Tuning a nanobody against a ribonuclease P protein

The target is the ribonuclease P protein component from Psychroflexus: MAKQTIYKTERLKSRKAIDRLFSQRQFNKAFPLKLQYEITTNTHHQFAVVVPKRLHKHAVDRNKIKRQIREAFRLQKHELQQKVHFNMMFIYTSPQQLQFEQIFKAVKRHISFLNQLKS

The starting nanobody, numbered sequentially rather than by an antibody scheme: QVQLVETGGGLVQPGGSLKLSCAASGSISRINQIGWYRQAPGKQRELVATMYRSGFTISEDSVKGRFTISRDNAKNTVYLQMNSLKPEDTAVYYCNADDARNIFRDYWGQGTQVTVSS

Here is the predicted structure of the unmutated complex.
Amino acid sequence: MAKQTIYKTERLKSRKAIDRLFSQRQFNKAFPLKLQYEITTNTHHQFAVVVPKRLHKHAVDRNKIKRQIREAFRLQKHELQQKVHFNMMFIYTSPQQLQFEQIFKAVKRHISFLNQLKS
Amino acid sequence: QVQLVETGGGLVQPGGSLKLSCAASGSISRINQIGWYRQAPGKQRELVATMYRSGFTISEDSVKGRFTISRDNAKNTVYLQMNSLKPEDTAVYYCNADDARNIFRDYWGQGTQVTVSS
Repeated sequence: MAKQTIYKTERLKSRKAIDRLFSQRQFNKAFPLKLQYEITTNTHHQFAVVVPKRLHKHAVDRNKIKRQIREAFRLQKHELQQKVHFNMMFIYTSPQQLQFEQIFKAVKRHISFLNQLKS
Repeated sequence: QVQLVETGGGLVQPGGSLKLSCAASGSISRINQIGWYRQAPGKQRELVATMYRSGFTISEDSVKGRFTISRDNAKNTVYLQMNSLKPEDTAVYYCNADDARNIFRDYWGQGTQVTVSS
């Protein structure tokens, strides 16, 4: 099993779960990403990526940023060390298109945050 | 509304030390995380160190062992102790806080210049 492959079961697609995450006030900040998260009884982690239209009007730009966030998570998801599994929603909050290194470091900080949660 | 005011920047020689202060005022109960970012000329803004309400901290690898983030809750102030300063640390340092009620809102200070030069 490849440590850095994104499997379809790891993509959060449930509208109900996405709506629940968005309505919760459980989040972490690591510029330029904010993470909304919840602990689940699932057997694996799931995640979604959001780039708001109000910050980036062109779909091609939003899709590029989404790909960068997914790639940054793909490369680092094996460093999640918690026993519980999360639903996660990464939200891009900058009106600027930042370099991949910035996105990579932000995902690293979110993983560090999740690893220190007490549960 | 949260206001953040940075102080303590300046000119220092390589190997020297500075202590930055970030005083928070206003609706400070909205803050879950407060910390320091920096931006050098021609570069993108990067995290330096941040502190959660719980006391958990995260620091950028390049400053670990040299910079320490701390707070004084009575003064609603967060500090960045910067030791063993290098020319590469030259930047405008910004205080940043989250907004626990609005995931898209951050608060930024005006910034304080740190220059490390012989």

The site spans target strands bearing Phe27, Asn28, Lys29 and Lys34, neighboring loops, and a helix bearing Lys105, Arg109, Phe113 and Gln116. All structures and binding outcomes here are computed, and none has been measured. Each step mutates the reference, the best design so far. Mutated residues belong to the nanobody, and their contact partners to the target.

We begin with F56Y in CDR2, where Phe56 rests against target Gln116. Placed in the reference, it shifts predicted binding unfavorably. Tyrosine keeps the contact, so the contacts do not explain the loss.

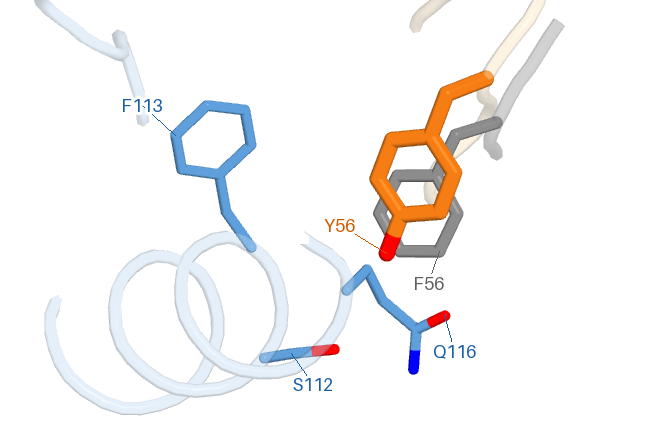
F56Y beside target Ser112, Phe113 and Gln116, with the old side chain gray, the new one orange and target residues blue. These views use one predicted model apiece and draw its polar contacts as dashes; the text follows the consensus of the predictions, so the two can differ.

Next come Q33D and A97V. Gln33 in CDR1 hydrogen-bonds to the backbone of target Lys29, which Ala97 in CDR3 only grazes. Compared with the reference, this binder shows a large loss of predicted affinity. No reliable pose emerges. Aspartate may be too short for the bond, though valine could also be responsible.

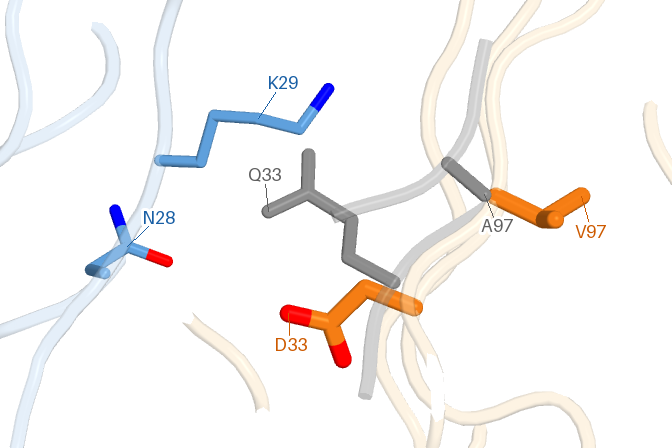
Q33D and A97V near target Asn28 and Lys29, overlaid on the earlier pose.

F56Y is now paired with D98T. Phe56 contacts target Gln116, and Asp98 in CDR3 lies against Lys29. With these mutations, predicted affinity falls sharply. The pose is uncertain. Since F56Y alone costs less, D98T probably adds harm, perhaps by removing negative charge beside the lysine.

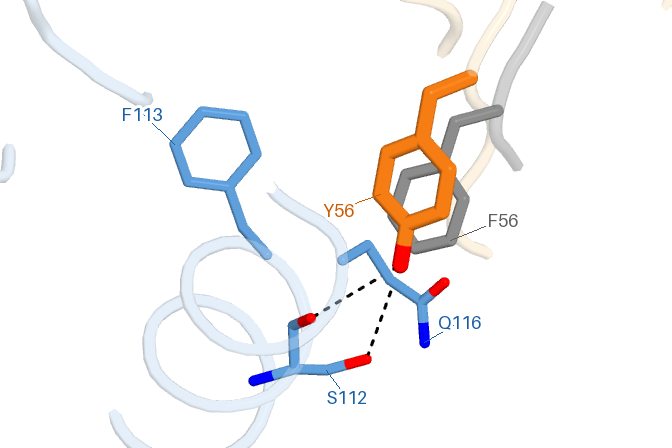
F56Y with target Ser112, Phe113 and Gln116.

R105V and D106L alter CDR3, where Arg105 brushes target Lys34 and Asp106 forms a salt bridge with it. Together they shift predicted binding very unfavorably. The model finds no dependable pose. Leucine cannot form the salt bridge, a plausible but unisolated cause.

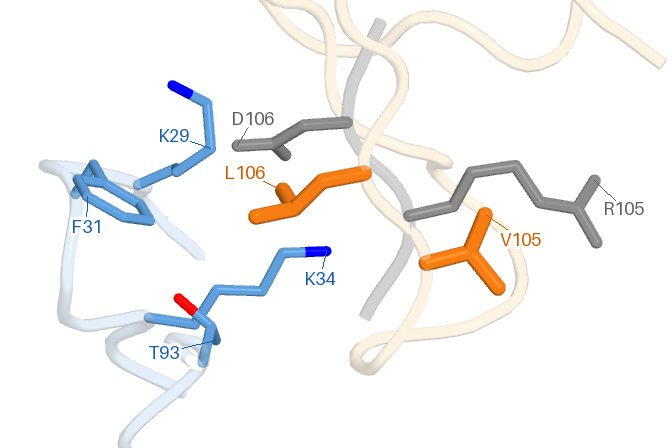
D106L and R105V near target Lys29, Phe31, Lys34 and Thr93.

N102W and F104K also lie in CDR3. Asn102 has no lasting partner, while Phe104 nestles against target Pro52, Arg54, Ile91 and Thr93. Relative to the reference, the binder loses predicted affinity. Its placement is unresolved. Lysine may suit that largely nonpolar patch and its arginine poorly, though tryptophan's bulk could matter too.

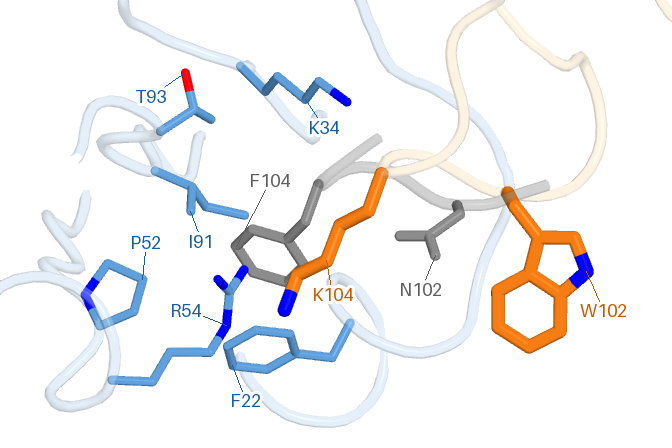
F104K and N102W near target Phe22, Pro52, Arg54 and Ile91.

I58T changes a CDR2 residue that leans on target Arg109. Predicted affinity drops steeply. No trustworthy pose results, but smaller, polar threonine presumably covers the arginine's hydrocarbon stem less well.

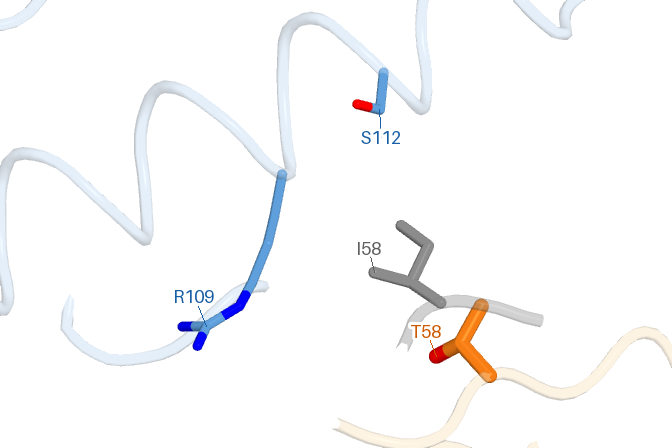
I58T with target Arg109 and Ser112.

The next step combines Y52M and D99W. Tyr52 in CDR2 hydrogen-bonds to target Asn28 and sits against both it and Phe113, while Asp99 in CDR3 skims Phe27. The pair shifts predicted binding strongly for the worse. The pose is again unclear. Methionine lacks a hydrogen-bond donor, which may matter, but tryptophan's share is unknown.

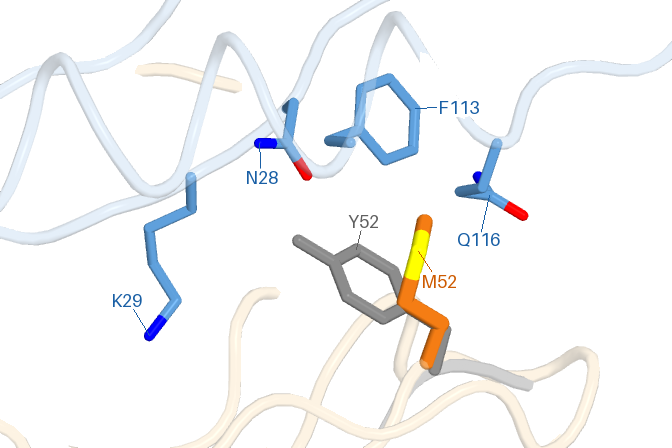
Y52M near target Asn28 and Phe113, overlaid on the earlier pose.

I58V returns to the isoleucine against target Arg109. This binder shows lower predicted affinity than the reference. Valine hardly reaches the arginine, and new packing elsewhere, nanobody Asp98 on target Phe27 and nanobody Ile103 on target Ile91, apparently fails to compensate. Its milder loss than threonine's suggests that both reach and nonpolar character count.

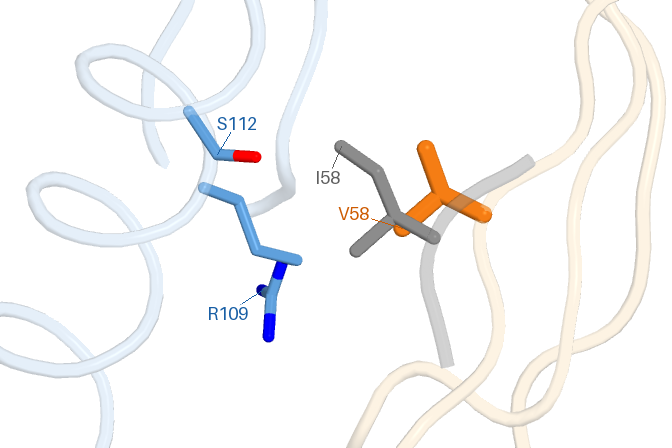
I58V with target Arg109 and Ser112.

I103M replaces a CDR3 residue that contacts target Phe27, Lys34 and Gln36 and makes a backbone hydrogen bond to Lys34. Predicted affinity holds about steady. Methionine adds contact with Phe22 and Ile91 but loses that bond. Nanobody Gln44 also leaves target Gln99, and nanobody Glu46 loses its salt bridge to target Lys105. Gains and losses may cancel, and the reference stays.

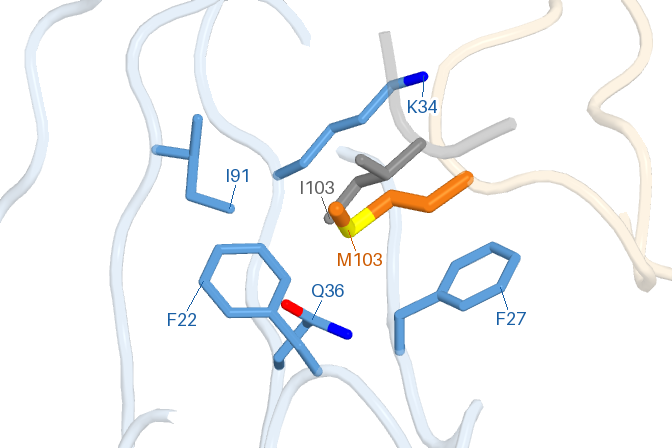
I103M among target Phe22, Phe27, Lys34, Gln36 and Ile91.

N32E and A100I come next. Asn32 in CDR1 has no consistent contact, and Ala100 in CDR3 only grazes target Arg25 and Phe27. Placed in the reference, they shift predicted binding favorably, and both are carried forward. Ile100 settles against Phe27, while Glu32 has no steady partner. Added nonpolar contact and negative charge near a basic target could each help.

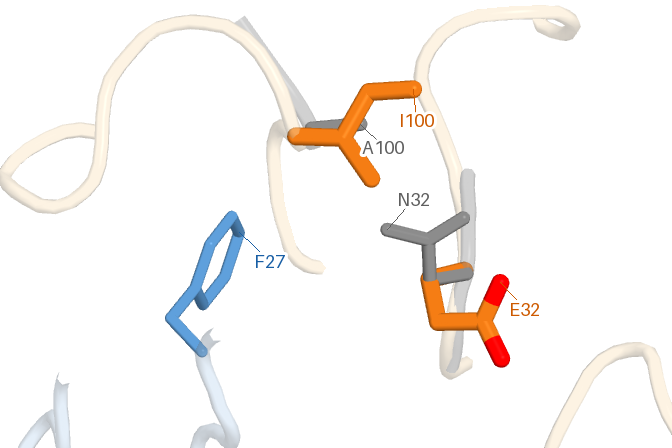
A100I and N32E with target Phe27.

D98Q is then combined with D106L. Asp98 now lies against target Phe27 and Lys29, and Asp106 pairs with Lys34. Against the new reference, the binder shows a large predicted loss of affinity. It has no convincing pose. Stripping acids from beside these lysines is a likely cause, though the mutations cannot be separated.

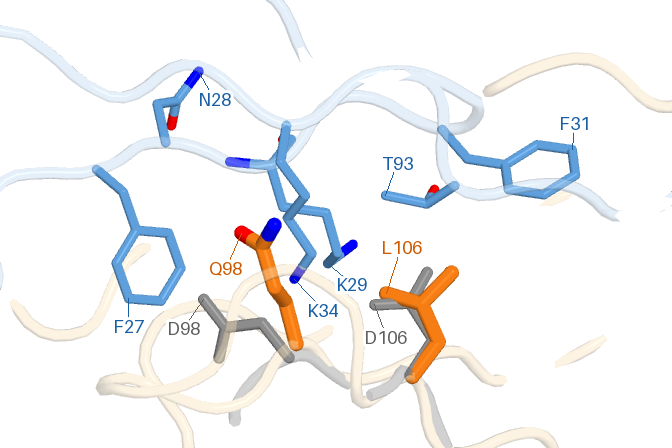
D98Q and D106L near target Phe27, Lys29 and Lys34, overlaid on the earlier pose.

I100T and R105A replace the isoleucine on target Phe27 and the arginine brushing Lys34. Predicted affinity falls. Thr100 still meets Phe27, and Ala105 gains a backbone hydrogen bond to Lys34. Nanobody Gln33 adds packing on target Lys29, and nanobody Glu60 a salt bridge to target Arg109. These gains leave the decline unexplained.

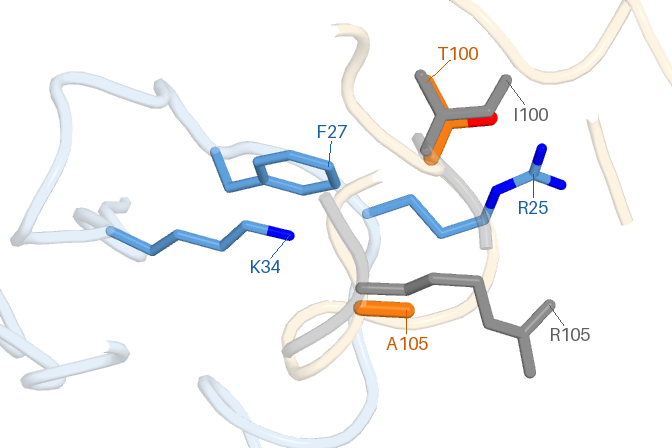
I100T and R105A with target Arg25, Phe27 and Lys34.

Y52R arrives with D99N. Tyr52 bonds to target Asn28 and contacts Phe113, while Asp99 skims Phe27. The pair moves predicted binding favorably and joins the reference. Arg52 keeps the Asn28 bond and Phe113 contact and adds a hydrogen bond to the Phe27 backbone, while Asn99 has no stable partner. Nanobody Glu32 now lies on target Phe27 as Ile100 and Ile103 leave it, and nanobody Gln33 gains packing and a backbone bond with target Lys29. Arginine's long reach and extra donors may explain the gain, although Y52R is not tested alone.

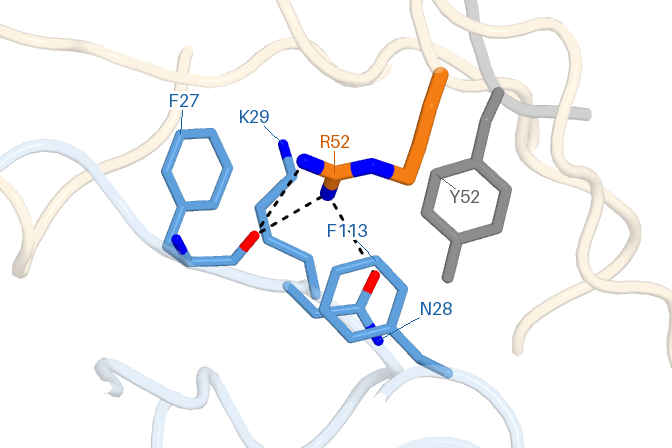
Y52R with target Phe27, Asn28, Lys29 and Phe113.

I103F changes a residue that now contacts target Phe22 and Gln36 while keeping its backbone bond to Lys34. Compared with the reference, this binder shows reduced predicted affinity. Phenylalanine retains only the Phe22 contact. Its rigid ring perhaps fits poorly where flexible methionine was tolerated earlier.

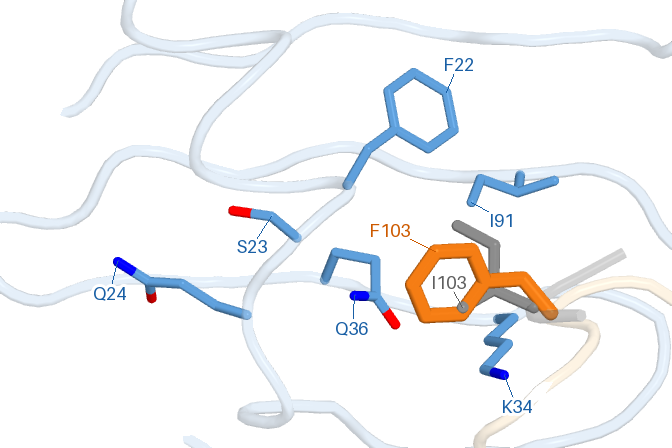
I103F near target Phe22, Lys34, Gln36 and Ile91.

I58Y and N102D alter the isoleucine on target Arg109 and an asparagine without a regular partner. Predicted affinity declines. Asp102 forms a salt bridge with target Arg54, and nanobody Gln44 regains target Gln99, but Tyr58 scarcely meets Arg109. Nanobody Leu47, Phe56 and Glu60 lose contacts with target Ala30, Phe113 and Lys105, respectively. The bulkier ring may unsettle this side of the interface.

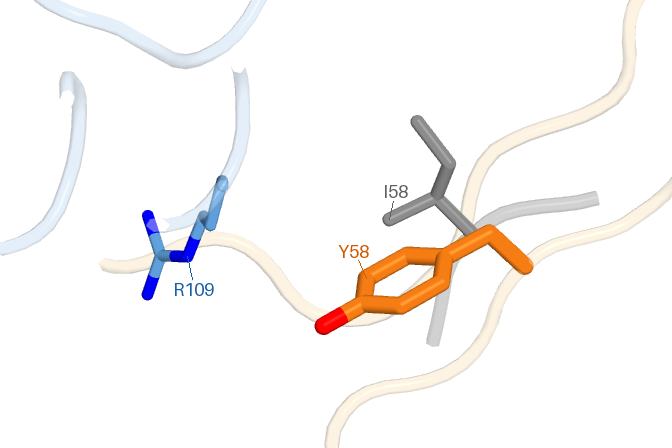
I58Y with target Arg109, the old binder overlaid on the new pose.

F56Y is tried on the current reference, where Phe56 touches target Phe113 as well as Gln116. It shifts predicted binding favorably and is kept. Tyrosine preserves both contacts, so they do not explain the gain. The same mutation hurt the starting design, suggesting that its effect depends on its surroundings, possibly including nanobody Arg52.

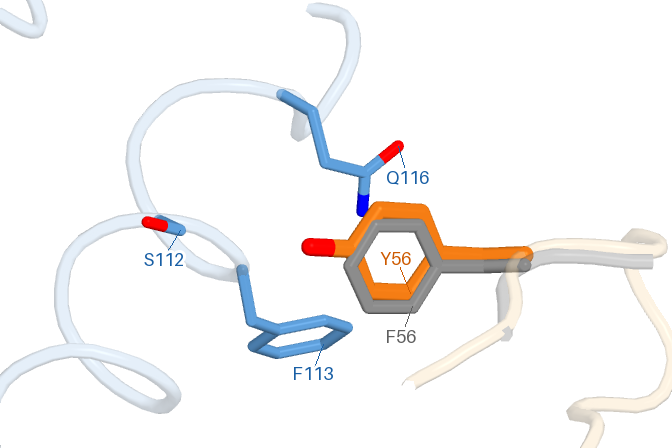
F56Y alongside target Ser112, Phe113 and Gln116.

The best design carries N32E, Y52R, F56Y, D99N and A100I. It is predicted to bind far better than the start, with moderate confidence in its interface: QVQLVETGGGLVQPGGSLKLSCAASGSISRIEQIGWYRQAPGKQRELVATMRRSGYTISEDSVKGRFTISRDNAKNTVYLQMNSLKPEDTAVYYCNADNIRNIFRDYWGQGTQVTVSS

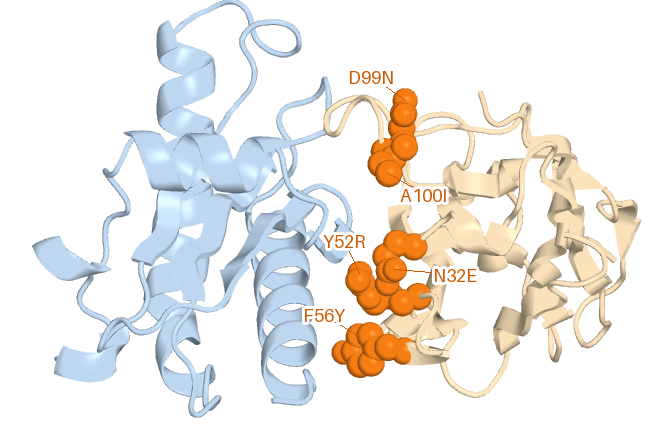
The final complex, with the target pale blue, the nanobody pale orange and the changed side chains as orange spheres.

For this target, the predictions favor hydrogen bonds to the strand from Phe27 to Lys29, supplied by nanobody Gln33, Arg52 and Asn96. They favor acids near its basic residues: nanobody Asp98 and Asp106 end up at target Lys29, and nanobody Glu60 at target Lys105 and Arg109. Nonpolar patches suit isoleucine at nanobody position 58 against target Arg109, isoleucine or perhaps methionine at 103, and phenylalanine at 104 near target Phe22, Pro52 and Ile91. Position 56 suits an aromatic ring against target Phe113 and Gln116, with tyrosine preferred only in the later background.

The predictions disfavor shrinking position 58 or placing phenylalanine at 103. Less certainly, because the mutations came in pairs, they disfavor tyrosine at 58, lysine at 104, and losing the acids at 98 and 106 or the hydrogen-bonding side chains at 33 and 52.